Researcher: The target is a PqqD family protein from Mycobacteriaceae, possibly a single domain of it: MASMLGSQVVHETIDGETVLINLATGSYYSLEGTAADLWSRLLAGEATADTAATLAAEHNGDAAAIEGTIAAFHQHLFEHGLIIAAPVPMPVSDSADLGTFQAPELHVYTDLREHLLADPVHDVDRETGWPAVAPER

The starting nanobody, numbered sequentially along its chain: EVKLVESGGGLVQPGGSLRLSCAASGSSVRFIIMGWYRQTPGKQRDLVADILIGGVTMYGDSVKGRFTISRDNTKNTVYLQMNSLKPEDTAVYYCYGMAVRGETYWGQGTQVTVSS

Predicted complex (target, then binder):
């Protein structure tokens, strides 16, 4: 199970939101709803076809369409170095009926260190943002 | 409203130790990173230490080996154990936390003074 993760990826799920950090790149990511569920199932070792069948039943969607959507999501994870194996390519379906299944979204944030260290010399506004340290305190 | 509240600062002799604490109050906000910066009057703020989700730690070069950052199981409280303190460690120490959605929060700072 842990062998799916990129070698320098850390993650944590709290209250249904998964956060991942790729320490090699300094980017971090968030997954909610569908995406967090798919992440959990991937780490648990569920086969994509089995996940798709389960979700198709739950969402009244087409299992092949959902399986393709999951594969595309896994490809996105692979492209960001979050998992080490590229997913098996899936046929593209023009008749994609997902039912109520929401396509997963990977929210990408670049350079965690840059966000933390942005412009500490120029402390831009004490009341609106980071870094809000005022020398004249 | 989210507030970070530091405690544990004070006056200590060179070679001594202090333990700083920082807790988020009035909130269930989850932080992907918590840590400490320090600032001496007239100088840029320096990274002291931070700790990420998953327990990964980073330290500024001047404190490596002397300071230890840790986070409790709730992940809304961070600690800084400062050993072998030197006069050049004298500064205001600011706690910070970066929330999952990118918001960053700063404490008001706690003074650490290392003097004989």

Modeller: All structures and outcomes here come from computed predictions, not measurements.

Researcher: Does I33V/L52Y/G54Q/V100L give this binder better affinity than the starting design has?

Modeller: No, poorer predicted affinity. In the binder's CDR2, Y52 reaches target L23 and Q54 meets target V10, while L100 in CDR3 adds target E17. But the binder shifts, its I53 leaves target V19, and V33 in CDR1 has no lasting contact. No single mutation can be blamed.

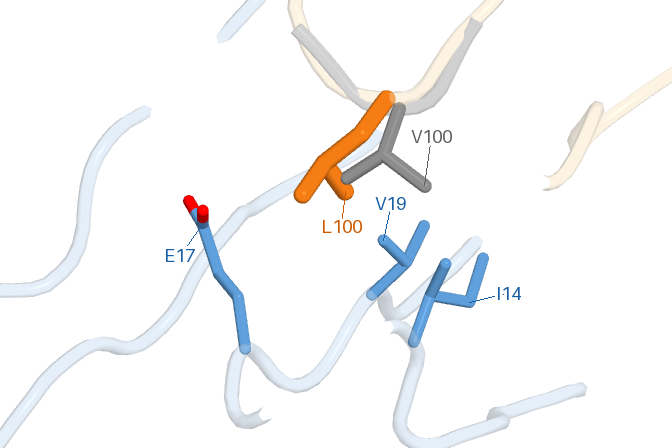
V100L near target I14, E17 and V19, with the old side chain gray, the new one orange and target residues blue. Dashes in these pictures mark polar contacts in a single prediction; the text goes by what most predictions agree on, which may be fewer bonds.

Researcher: How is binding affected by L52Q/A99R?

Modeller: Very negatively in the prediction, with no reliable pose. Binder L52 lies against target I21 and L112, a greasy patch that probably suits glutamine poorly. Arginine also adds bulk and charge where binder A99 only grazes target Y28.

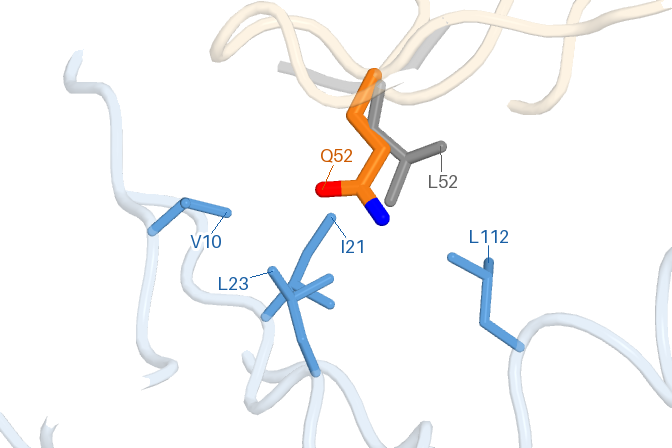
L52Q, overlaid on the earlier pose, near target I21, L23 and L112.

Researcher: Does R30Y/A99F/R101W/T104S weaken or strengthen the association?

Modeller: It is predicted to weaken it greatly, leaving the pose uncertain. The variant removes binder R101's salt bridge to target E32 and alters the residues touching target I14, Y28 and W130. Lost charge pairing or added aromatic bulk could be responsible.

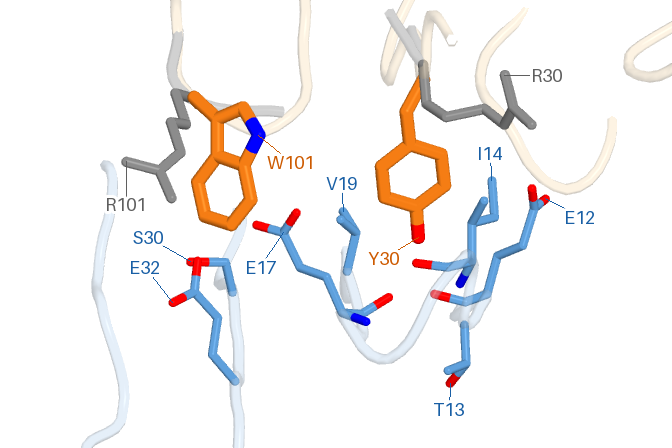
R101W and R30Y, overlaid on the earlier pose, near target I14, E17 and E32.

Researcher: Is I53L predicted to be the better binder?

Modeller: No, predicted worse. Binder I53 rests on target H11, E12, V19 and I21, all in strands. Leucine keeps only V19, and the binder moves. The two side chains are the same size, so isoleucine's branch near the backbone may be what fits.

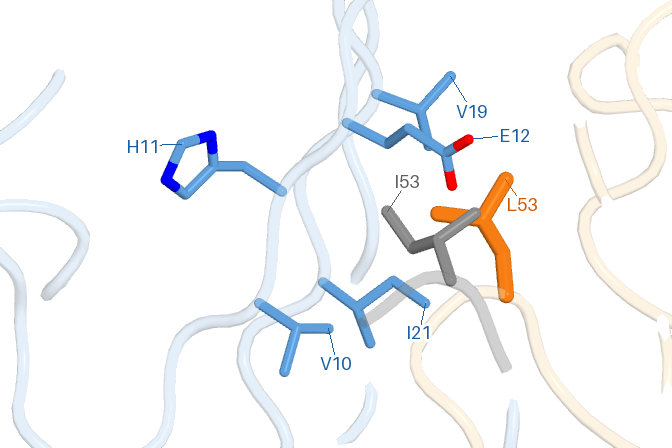
I53L beside target H11, E12, V19 and I21.

Researcher: I'm thinking about L52F/R101V. Worth it?

Modeller: Probably not; binding is predicted to fall. Binder F52 keeps target I21 and trades L112 for L23 and L116. Binder V101 cannot pair with target E32 and merely brushes Y28, and binder V100 comes off target V19. The missing salt bridge is a plausible cost, though it isn't isolated here.

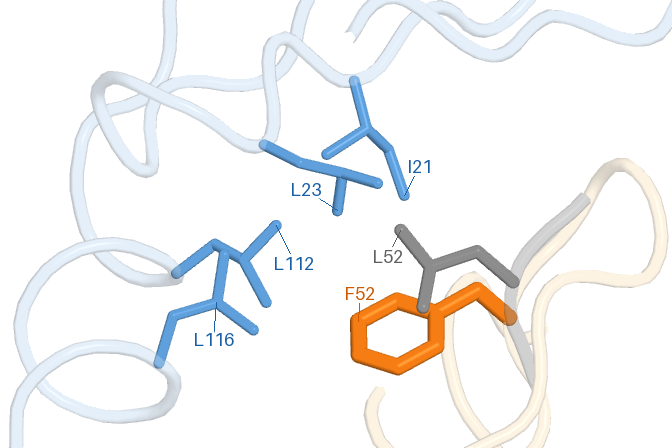
L52F among target I21, L23, L112 and L116.

Researcher: Does M98F/V100R improve on the running best's affinity?

Modeller: No, predicted affinity is far poorer, and no pose is dependable. Binder M98 nestles among target Y28, L112, H115 and L116, where a rigid phenyl ring may not fit. Arginine also puts a charge where binder V100 meets hydrophobic target V19.

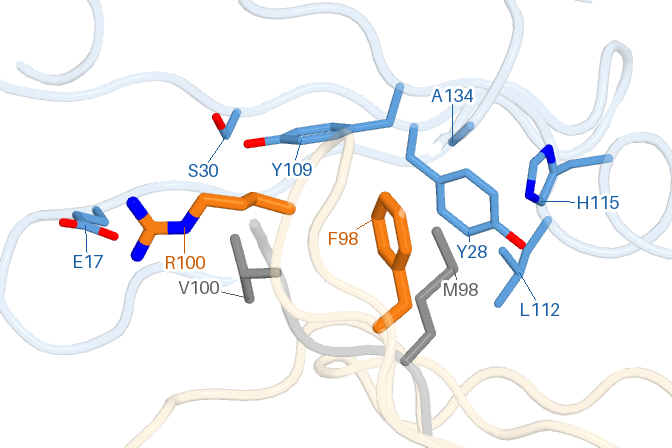
M98F and V100R near target E17, Y28, L112 and H115.

Researcher: What does I32M/I33L/G54A/T104R do to binding?

Modeller: It harms predicted binding badly, with no convincing pose. Binder I32 sits against target V19 and Y28, and binder T104 against target W130; positions 33 and 54 hardly touch the target. Those contacts don't reveal which change matters.

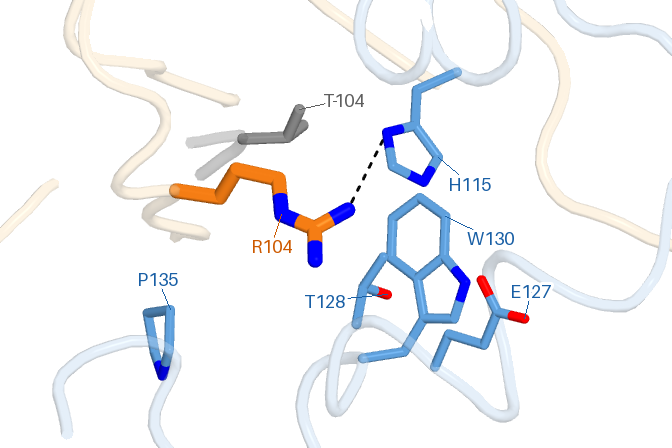
T104R near target H115, E127 and W130.

Researcher: Does G102S/T104R weaken or strengthen the association?

Modeller: Neither, by the prediction. In CDR3, binder S102 hydrogen-bonds to target Y28 and D111, and R104 swaps packing on target W130 for a salt bridge to D111. The binder shifts, though, and its D50 loses a salt bridge to target R113. Gains and losses seem to cancel, so the starting design remains the running best.

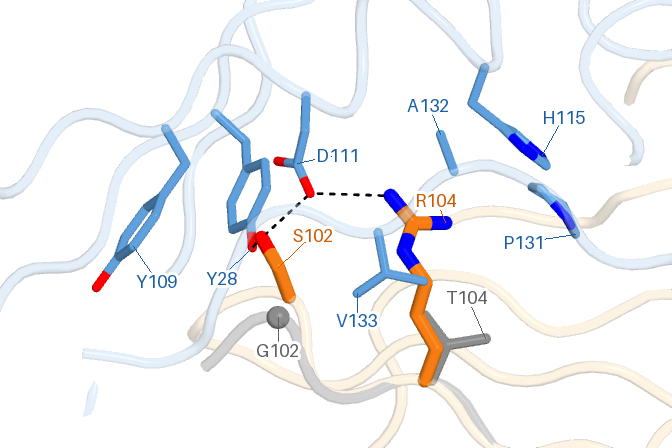
T104R and G102S near target Y28, Y109 and D111, with the old binder overlaid on the new pose.

Researcher: Is V56F expected to be the better binder?

Modeller: No, predicted worse. This CDR2 position touches target L23 with either side chain. The ring finds no new partner and appears to displace the binder, separating its D50 from target R113 and its Y96 from target L116.

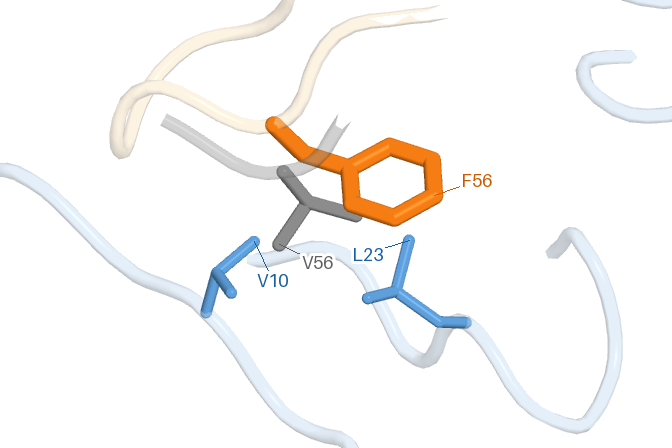
V56F beside target V10 and L23.

Researcher: What about M98H? Worth it?

Modeller: Probably, yes. A gain in binding is predicted, and this becomes the running best. Where methionine only packed, binder H98 hydrogen-bonds to target Y28 and D111 while still touching L112. A compact polar ring seems to suit this partly polar site. The pose adjusts, and binder D50 exchanges target R113 for a hydrogen bond to H115.

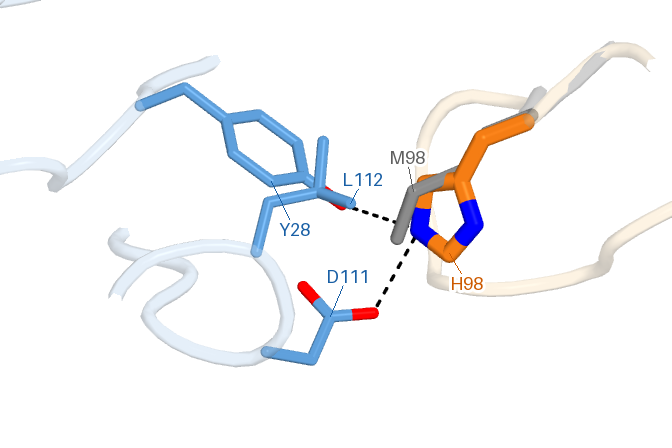
M98H with target Y28, D111 and L112, the old binder overlaid on the new pose.

Researcher: Does adding I33M give better affinity than the running best has?

Modeller: No, about equal predicted affinity, so it isn't kept. The longer binder side chain holds target L112 and reaches H115 in the helix, but neighbouring binder I32 loses L112, which may offset that.

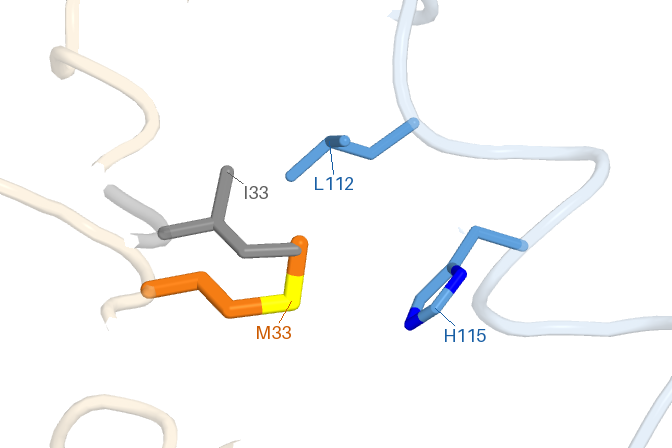
I33M beside target L112 and H115.

Researcher: How is binding affected by H98W?

Modeller: Very negatively, the prediction says. Binder W98 packs against target L112 and H115 but gives up the hydrogen bonds to Y28 and D111, and binder D50 loses its bond to target H115. This supports the idea that well-placed polar groups matter more here than ring size.

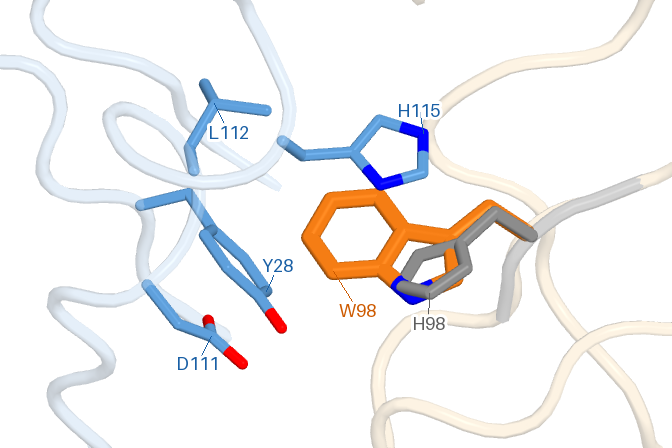
H98W near target Y28, D111, L112 and H115, with the old binder overlaid on the new pose.

Researcher: Does R30V/I32V weaken or strengthen the association?

Modeller: It is predicted to strengthen it, giving a new running best. Binder V30 keeps target I14 but drops arginine's hydrogen bond to the E17 backbone. Binder V32 keeps target I21, Y28 and L112 but leaves V19. The smaller CDR1 side chains may let the binder settle differently, since its framework N73 now hydrogen-bonds to target E12 and touches I14.

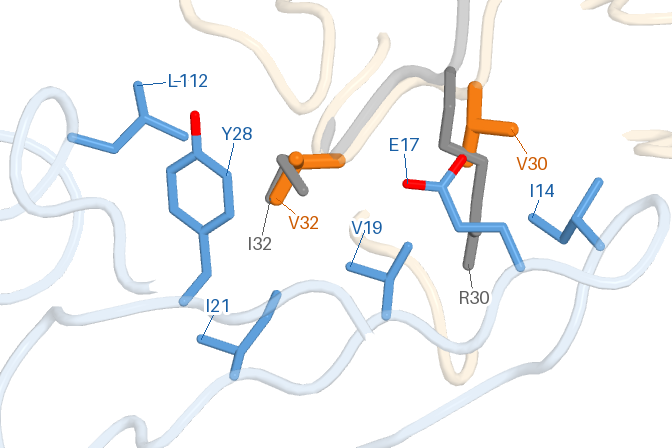
I32V and R30V near target I14, E17, I21 and Y28, with the old binder overlaid on the new pose.

Researcher: Is I33M/I53V/M58N/E103K predicted to be the better binder?

Modeller: Yes, predicted better, and all four mutations carry forward. Binder M33 adds target H115, N58 in CDR2 meets target P120, and V32 regains target V19. Binder V53 touches less than isoleucine did, but keeps the early branch and holds target V19 and I21. Binder K103 has no persistent contact. I33M made little difference alone earlier, and the credit can't be assigned.

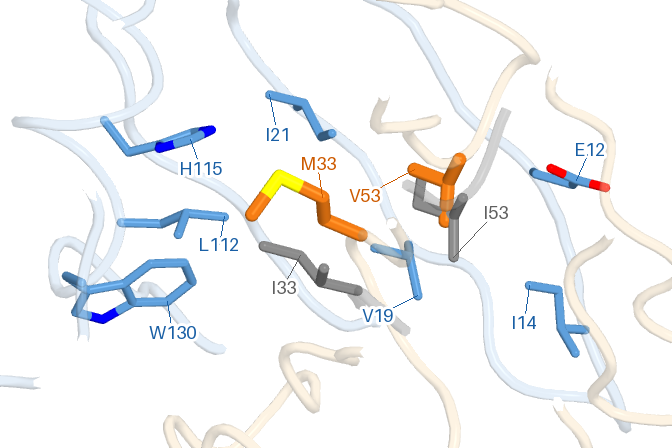
I53V and I33M near target V19, I21, L112 and H115.

Researcher: I'm considering V30H/V32E/V56M/G102K. Worth it?

Modeller: Probably not; predicted binding falls sharply, with no trustworthy pose. Binder V32 lies against target V19, I21 and Y28, where burying a glutamate would probably be costly. The other mutations enlarge binder residues near target I14, V10 and D111, and could contribute.

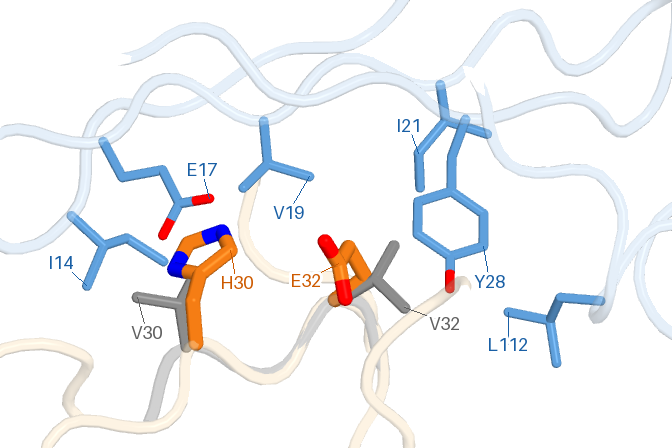
V32E and V30H, overlaid on the earlier pose, near target I14, V19, I21 and Y28.

Researcher: Does V30I/L52I/Y96D/R101I give better affinity than the running best has?

Modeller: No, far poorer predicted affinity, and the pose is unresolved. Binder R101 now forms salt bridges with target E17 and E32 and rests on Y109; isoleucine cannot pair those charges. The changes at binder 30 and 52 are conservative, and binder Y96 only skims target H115, but none is cleared.

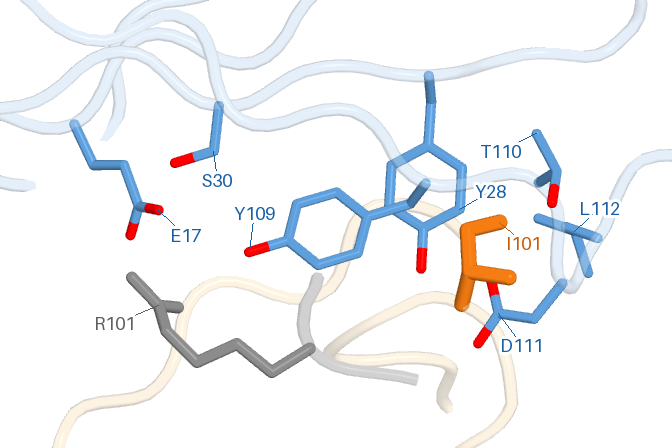
R101I, overlaid on the earlier pose, near target E17, Y28 and Y109.

Researcher: How does V30I/V32D/Y96I/R101L affect binding?

Modeller: Very negatively in the model, again without a credible pose. It removes the binder's positive charge beside target E17 and E32, and brings an acid to the hydrophobic patch around target V19 and I21. Either might be enough.

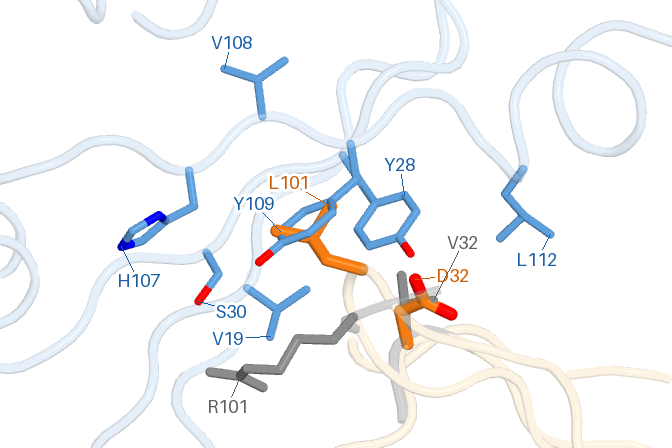
R101L and V32D, overlaid on the earlier pose, near target V19, Y28 and Y109.

Researcher: Does R101I alone weaken or strengthen the association?

Modeller: It is predicted to weaken it greatly; this mutation by itself leaves no reliable pose. That points to binder R101's salt bridges with target E17 and E32 as an anchor, consistent with the decline of every variant that replaces it.

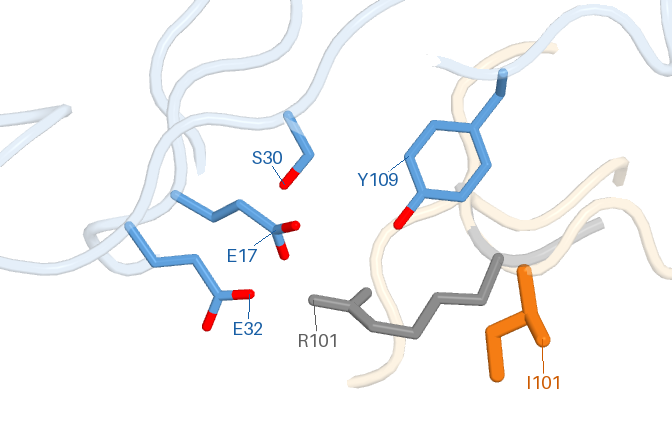
R101I, overlaid on the earlier pose, near target E17, E32 and Y109.

Researcher: Which design is best overall?

Modeller: The one carrying R30V/I32V/I33M/I53V/M58N/M98H/E103K, with a confidently modelled interface and far better predicted binding than the start: EVKLVESGGGLVQPGGSLRLSCAASGSSVVFVMMGWYRQTPGKQRDLVADILVGGVTNYGDSVKGRFTISRDNTKNTVYLQMNSLKPEDTAVYYCYGHAVRGKTYWGQGTQVTVSS

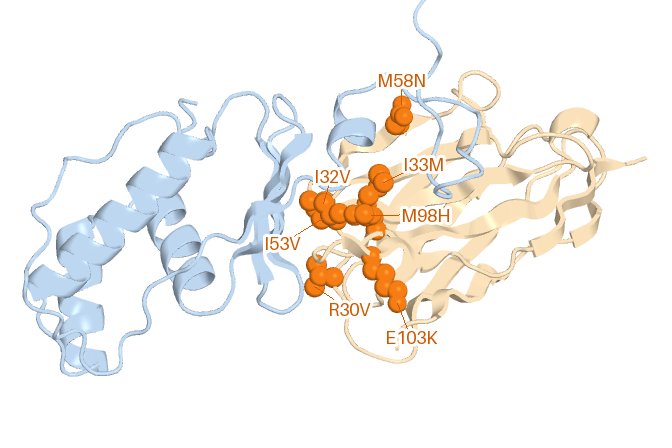
The final complex, target pale blue and binder pale orange, with side chains that differ from the start as orange spheres.

Researcher: What does this target want from a binder?

Modeller: The predictions favor compact hydrophobic side chains against the target's strands: valines at binder 30, 32, 53, 56 and 100, covering target V10, I14, V19, I21 and Y28, with leucine at 52 between target I21 and L116. They favor specific polar partners alongside: binder H98 for target Y28 and D111, and binder R101 for target E17 and E32. Binder D50 and N73 add hydrogen bonds to target H115 and E12.

The clearest things to avoid are losing arginine at binder 101, or placing tryptophan at 98, leucine at 53 or phenylalanine at 56. Acids at binder 32 and replacements for L52 also look unfavorable, though they appear only alongside other mutations.